The starting design is a 73-residue minibinder with three helices, and it sits with its first and third helices against the target, a putative salivary lipocalin from the tick Ixodes ricinus. None of these binders was made or assayed, so the structures and binding effects are all computed.

Target: MKTFLRVALAIMYAFTSSNAEGCNCYPEDILESITDILEFRDAWNFFNTTKRLYLLQISLTVHLWGKQCIILERSSVAFPNIVSRLIYIDALKPPSQARQTKEVTLTMEGRSESKSKSTHFSTKDLPGYGQTFPVVYLDSKCIIFLLTSNALGRRGCAILVKASERDKKLDHCKIIFKFFCGENYQLVYQKYPCDELLPYN

Starting design: SREEILAEIEALLEAIKNNDDFSDILEEQKEILKEKIKELKDDGDDDEDDVESLTNLAYFIIAVAEHRLKQKQ

The predicted pose of the binder on its target:
């Protein structure tokens, strides 16, 4: 095999298979066609909880603009809506103003062919990150979902975890993230300093 | 073991990513994964959540693999 042919094919593959920064995001329409995994894609089952939810990691393609230690806490529930408090540390503000809180209403949405499963959730309260978020995978420990970068309209993924799981390895979640979303990510939760800055009882 | 299950899943994921023809090995890998998960359950792993997580992972990835093969037909 000739080396320059392999290089040419790799270049064409890179242009056709990824946006800038190498996101290897799995085609969304393929996930929708796999009906025997819908139980791992029902967002209602993950977000309908009294447990604090921690944003563990997010694709490098998604700009957080100085936000750290991002947490979601449920305030009220009325299917298909979950009203939550988004809590985070804003590293761009003085320490006395660093803790921020914002109300976010999440709406659980299904496709017409899977009326009982919420394979997507939506909100108008996260401008710059998109309004509709397809679920890649979830279970009792984690949810992996797609979102849009606010900088260039690029797609990325995030992992949100239950509070009890935030310090665990979660290899199954990370393997799925790596496969569908690529290897390039940033940690949003770290025990130090997040647990000191935002204690949880 | 847990490490053996993860290694089998990583191998299957690598085959899918490289667009290899894995139809010959998928049935064998499904049986290997089923047996290894059964061994993990039978050994009385103290972390039942870890066994559930690995079972969910195996089922999810096998379903993706099977769907990919049917699309290529």
């Amino acid at each position: 095999m000739k080396t320059f042919l392999r290089v040419a094919l790799a270049i064409m593959y890179a242009f056709t298979s990824s946006n800038a920064e190498g996101c290897n995001c799995y085609p969304e329409d393929i996930l929708e066609s796999i009906t025997d995994i819908l139980e791992f894609r029902d967002a209602w089952n993950f977000f309908n909880t009294t447990k604090r939810l921690y944003l563990l990691q997010i694709s490098l393609t998604v700009h957080l603009w100085g936000k750290q230690c991002i947490i979601l806490e449920r305030s009220s529930v009325a299917f298909p809506n979950i009203v939550s408090r988004l809590i985070y540390i804003d590293a761009l503000k003085p320490p006395s103003q660093a803790r921020q809180t914002k109300e976010v209403t999440l709406t659980m949405e299904g496709r017409s062919e899977s009326k009982s499963k919420s394979t997507h959730f939506s909100t108008k309260d996260l401008p710059g990150y998109g309004q509709t978020f397809p679920v890649v995978y979830l279970d009792s420990k984690c949810i992996i979902f797609l979102l849009t970068s606010n900088a260039l309209g690029r797609r990325g993924c995030a992992i949100l975890v239950k509070a009890s799981e935030r310090d665990k390895k979660l290899d199954h979640c990370k393997i799925i993230f790596k496969f569908f979303c690529g290897e390039n990510y940033q940690l949003v939760y770290q025990k130090y300093p997040c647990d000191e800055l935002l204690p949880y009882n | 073991s847990r490490e053996e299950i993860l290694a089998e899943i990583e191998a299957l994921l690598e085959a899918i990513k490289n667009n290899d023809d894995f139809s010959d090995i998928l049935e064998e890998q499904k049986e290997i994964l089923k047996e290894k998960i059964k061994e993990l359950k039978d050994d009385g792993d103290d972390d039942e959540d870890d066994v559930e997580s690995l079972t969910n992972l195996a089922y999810f990835i096998i379903a993706v693999a099977e769907h990919r093969l049917k699309q290529k037909q």

The binder's third helix makes most of the contact. Its Phe60 nestles among the target's Ile37, Phe40, Tyr137, Ile176 and Phe180, with Leu57 nearby, while its Ser53, Tyr59 and His67 hydrogen-bond to the target's Lys141, Asp36 backbone and Ser33, respectively. From the first helix, Leu13 and Ile16 rest on target Phe179. Swaps below use binder numbering, and each mutant is compared with the working design, the best so far.

The first mutant is R2L+L13I+K38Y. Arg2 forms a salt bridge with target Asp171, Leu13 lies on target Phe179, and Lys38 has no lasting contact. Predicted affinity is lower. Ile13 still meets Phe179, joined by the binder's Lys17 and Ile61, but Leu2 and Tyr38 hold nothing. The missing salt bridge is a plausible cause, though the swaps cannot be separated.

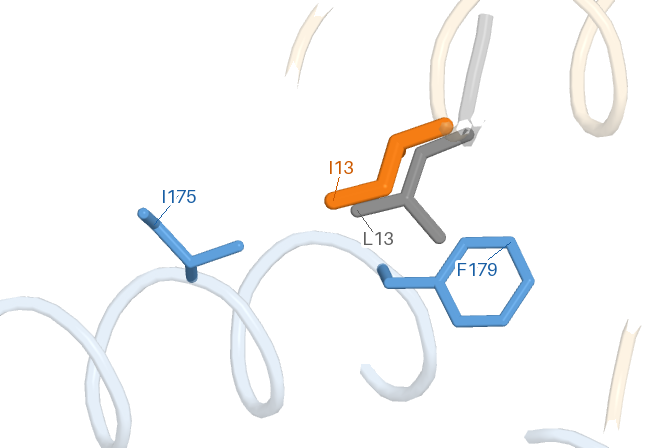
L13I beside target Ile175 and Phe179, with the old side chain gray, the new one orange and target residues blue. Each close-up shows one of several predicted models, with close polar atoms joined by dashes; the text counts only contacts that most of the models share.

A63K replaces a third-helix alanine that only grazes the target's Ile34, Asp36 and Ile37. The result is a predicted gain, and this becomes the working design. Lys63 lies along Asp36 and Ile37 and forms a salt bridge with Asp36. Lysine probably suits the spot because its hydrocarbon stem can cover the isoleucine while its charged tip meets the carboxylate.

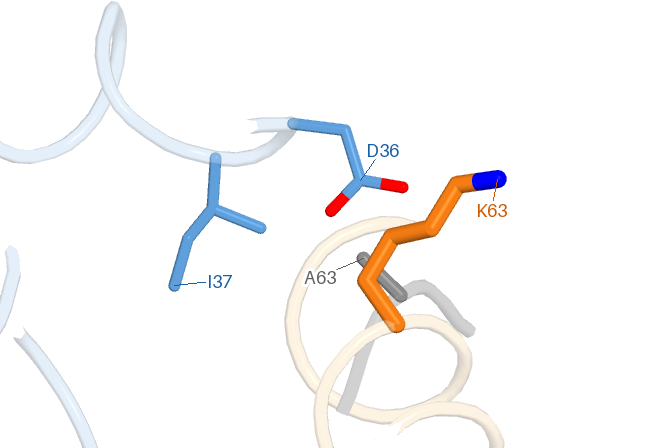
A63K with target Asp36 and Ile37.

L57S changes the leucine that sits against the target's His172, Ile175 and Ile176. This mutant is expected to be a weaker binder. Ser57 reaches only His172, and seems too small and polar to cover the isoleucines.

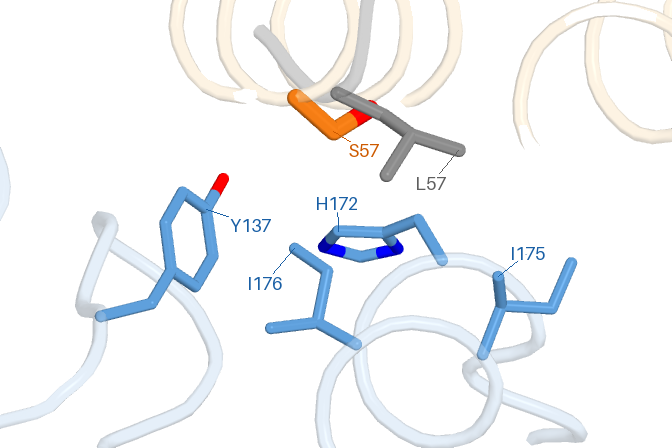
L57S among target Tyr137, His172, Ile175 and Ile176.

R2K+I16K+N18L alters the first helix, where Arg2 pairs with target Asp171, Ile16 leans on target Phe179, and Asn18 has no steady partner. The predicted loss is large. The binder cannot be placed reliably, so there are no new contacts to read. A charge at the hydrophobic Ile16 site could be costly, but that is conjecture.

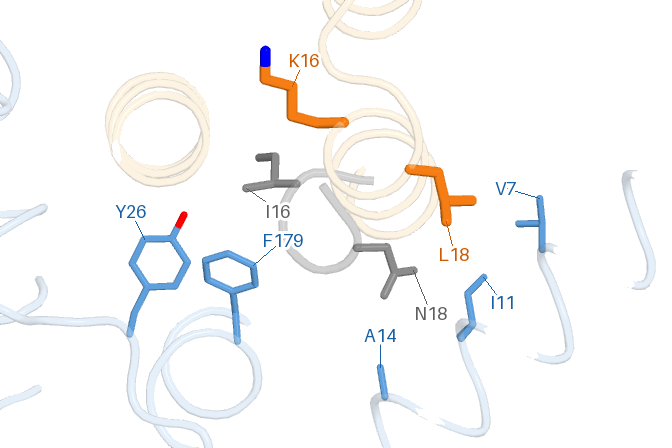
I16K and N18L overlaid on the earlier pose, with target residues including Tyr26 and Phe179.

D20P falls in the loop after the first helix, at an aspartate with no regular target contact. Predicted affinity is much lower. The binder shifts: Pro20 brushes target Ile11, Arg68 meets target Ile30, and Ile16 leaves target Phe179. Proline restricts the backbone and may distort a loop that positions the first helix.

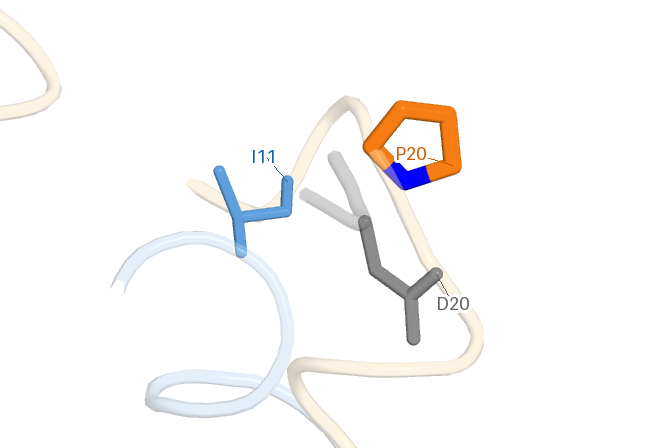
D20P near target Ile11, with the old binder overlaid on the new pose.

In N18D+E31K+N56A, only Asn56 starts with a steady partner, the target's Phe40. The mutant is expected to be a far weaker binder. Yet Ala56 still touches Phe40, Asp18 and Lys31 stay clear, and binder Lys17 picks up target Phe179. These contacts do not explain the drop.

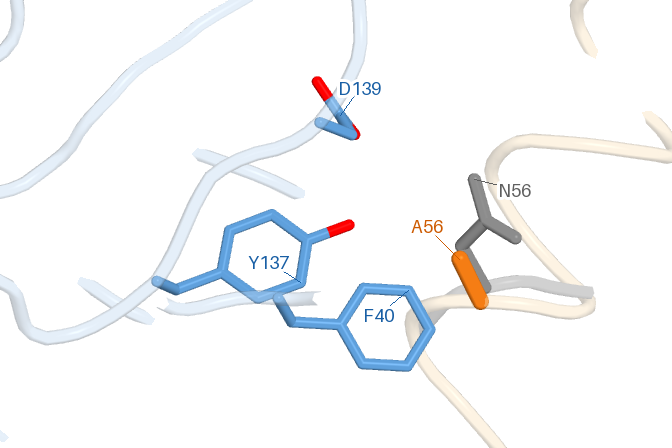
N56A with target Phe40, Tyr137 and Asp139.

F22Y+I25L+V64I combines swaps at loop residue Phe22 and second-helix Ile25, both off the interface, with one at Val64, which just skims the target's Ile34 and Phe180. Predicted affinity is higher, so all three join Lys63 in the working design. Ile64 now sits firmly against Phe180, while Tyr22 and Leu25 remain away from the target. The extra carbon may fill a hydrophobic gap, although the other swaps could contribute through the binder's own fold.

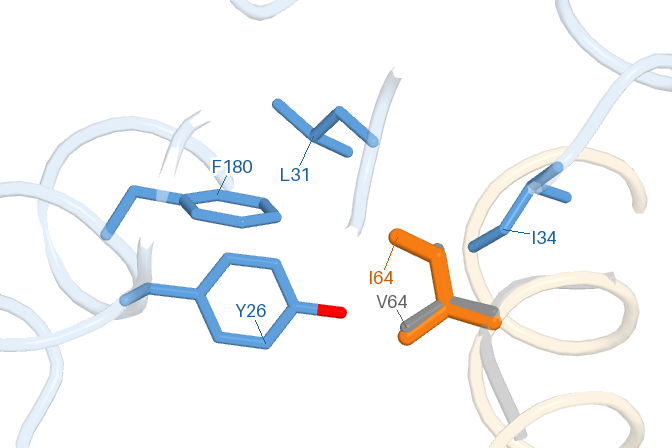
V64I with target Tyr26, Leu31, Ile34 and Phe180.

D21R reverses the charge of a loop residue that has no stable hold on the target. A large predicted loss follows. Arg21 finds no partner either, and binder Tyr59 loses its hydrogen bond to the backbone of target Asp36. The effect looks indirect, perhaps arising from a change in the loop's shape.

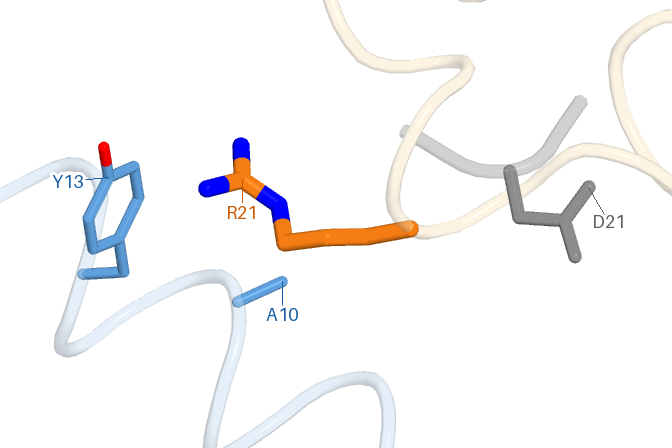
D21R near target Ala10 and Tyr13, with the old binder overlaid on the new pose.

D43E lengthens an acidic side chain on the second helix, away from the interface. Predicted affinity is essentially unchanged, and the working design keeps Asp43. Glu43 makes no target contact either, as one might expect of a conservative swap so far out.

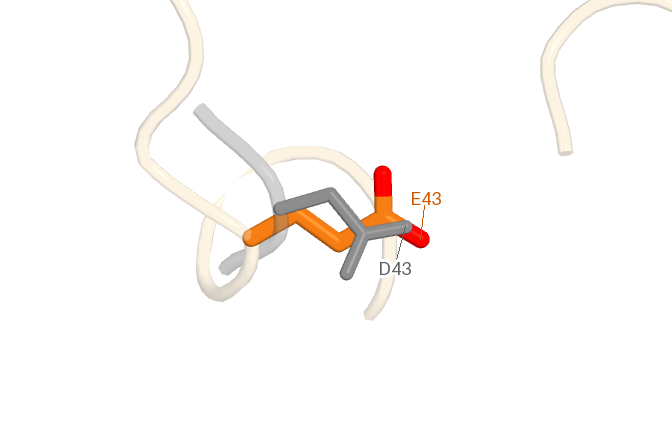
D43E, with no target residue close enough to draw.

L57S now returns in the current working design, where Leu57 touches the target's His172 and Ile176. Here the predicted loss is large. Ser57 keeps only His172. The binder's Glu10 and Asp50 gain salt bridges to target Lys178 and Lys141, but its Asp49 and Tyr59 lose backbone hydrogen bonds. Apparently the new charge pairs cannot make up for the leucine's packing.

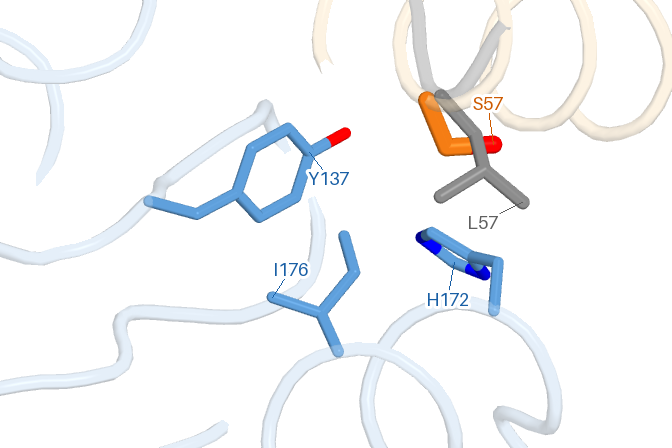
L57S with target Tyr137, His172 and Ile176, the old binder overlaid on the new pose.

L57I puts an isomer in place of that same leucine against target His172 and Ile176. Predicted affinity comes out lower. Ile57 keeps both partners and adds target Tyr137, and binder Glu10 pairs with target Lys178, so missing contacts are not the explanation. Shape may matter here, since isoleucine branches closer to the backbone and is slightly less at home in a helix.

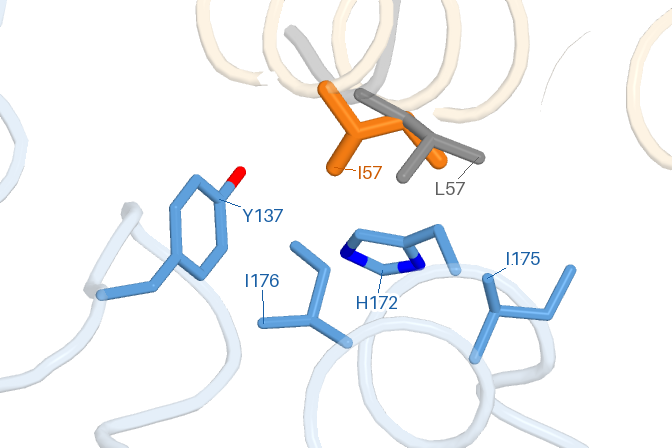
L57I among target Tyr137, His172, Ile175 and Ile176.

L6F+L13F+K17R enlarges the first helix's binding face. Leu6 touches the target's Asp171 and Ile175, Leu13 covers its Phe179, and Lys17 makes glancing contact with that ring. The combination gives a predicted loss. Phe6 adds target His172, Phe13 adds Ile175, and Arg17 settles onto Phe179. Touching more of the target need not mean fitting it better, and the added bulk may crowd this face.

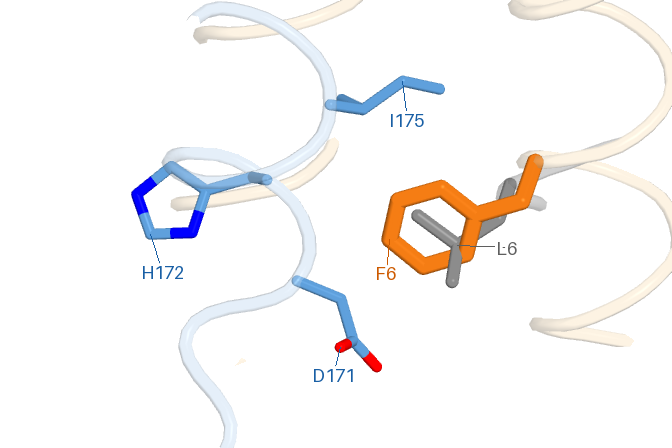
L6F with target Asp171, His172 and Ile175.

D21R+D46N+L57S changes two loop aspartates without steady target contacts, along with the leucine on target His172 and Ile176. The mutant is expected to be a weaker binder. Arg21 and Asn46 find no partners, while Ser57 keeps His172 and gains a backbone hydrogen bond with target Tyr137. Losing Ile176 again may contribute. The drop is milder than for D21R or L57S alone in this working design, so the predicted effects do not simply add.

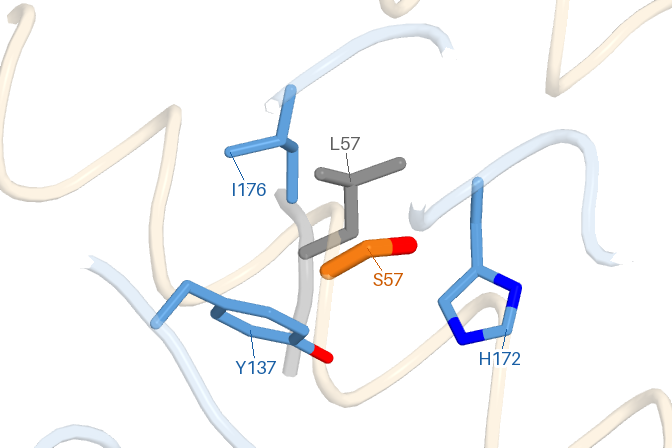
L57S beside target Tyr137, His172 and Ile176, with the old binder overlaid on the new pose.

L13F is next made alone, replacing the leucine on target Phe179. Predicted affinity is lower. Phe13 keeps Phe179 and reaches target Ile175, as it did in combination. The rigid ring may fit less comfortably than leucine, though the contacts show no clear fault.

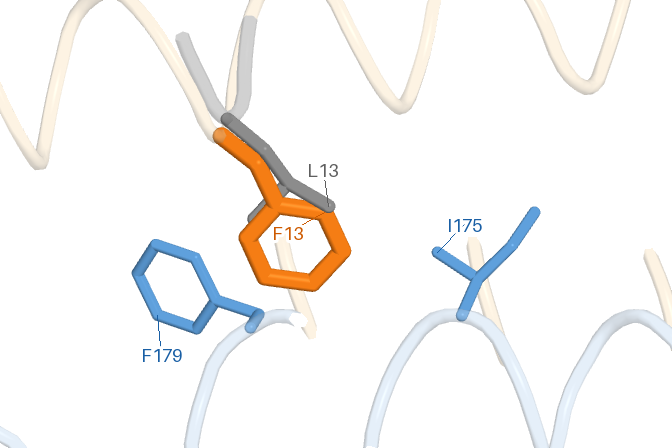
L13F with target Ile175 and Phe179.

D21R+Q29I+L57S involves Asp21 and second-helix Gln29, both off the interface, and Leu57 on target His172 and Ile176. This one is expected to be a much weaker binder. The pose moves, with Arg21 hydrogen-bonding to the backbone of target Phe179, Ile29 meeting target Ile175, and Ser57 retaining only His172. The binder's Arg2 and Leu6 let go of target Asp171. The second helix seems to be drawn in at the first's expense, though no single swap can be blamed.

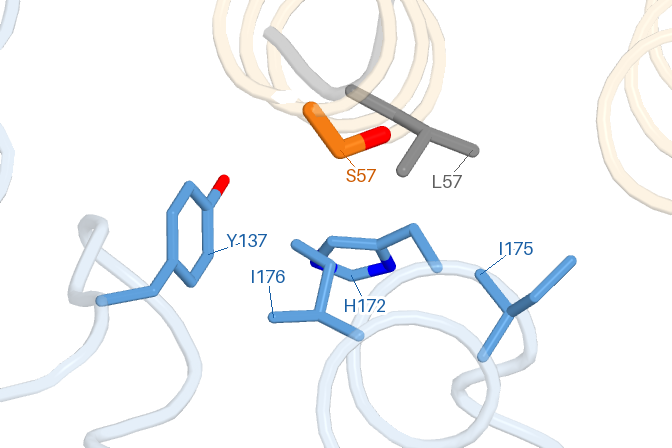
L57S with target Tyr137, His172, Ile175 and Ile176.

S53T adds a methyl group to the serine that hydrogen-bonds to target Lys141 and touches target His172. The outcome is a predicted loss. Thr53 keeps both interactions, but binder Asp49 loses its backbone hydrogen bond with Lys141, and Arg2 no longer packs against target Asp171. The methyl may nudge this end of the interface apart.

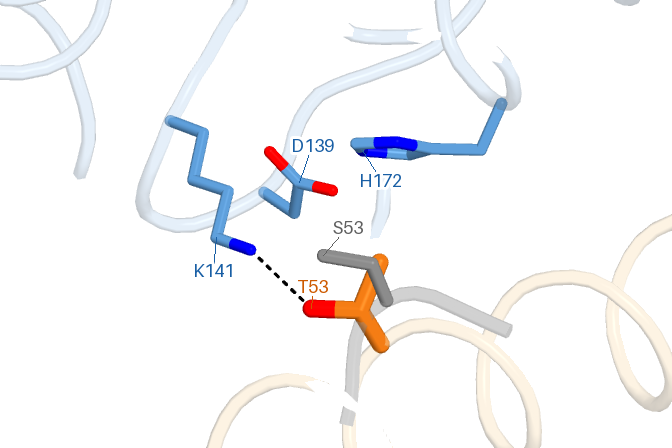
S53T with target Asp139, Lys141 and His172.

The best design overall is A63K+F22Y+I25L+V64I. Its predicted affinity is much higher than the starting design's, and its interface is modelled with confidence.

Final design: SREEILAEIEALLEAIKNNDDYSDLLEEQKEILKEKIKELKDDGDDDEDDVESLTNLAYFIIKIAEHRLKQKQ

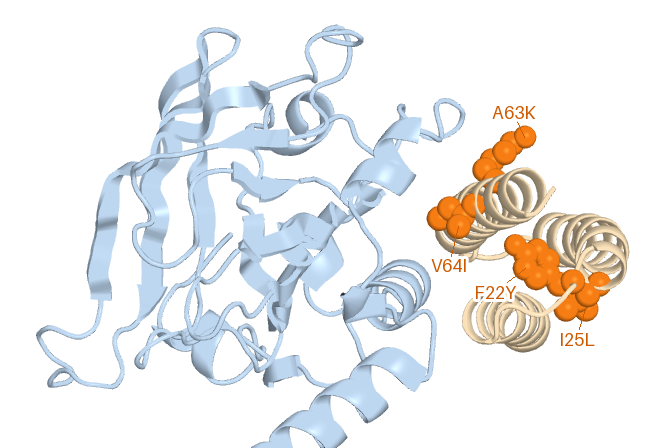
The final complex, with the target pale blue, the binder pale orange and the side chains that differ from the start as orange spheres.

The predictions favor a binder that covers this target's hydrophobic patch closely and meets the charges around it. At the center they keep Phe60, which was never varied, and prefer leucine at position 57, against target His172 and Ile176, over serine or isoleucine. Lysine at 63, pairing with target Asp36, is the best-supported addition. Isoleucine at 64 against target Phe180 also looks useful, though it arrived with other swaps.

Around that center, the models favor a small serine at 53 beside target Lys141, and leucine over phenylalanine at 13 on target Phe179. Arg2 opposite target Asp171, and the binder's Leu6, Ile16 and Asn56, look worth keeping, although they were changed only in combinations. The predictions argue against extra bulk on the first helix, and against proline at 20 or arginine at 21, even though the original loop residues have no steady contact with the target.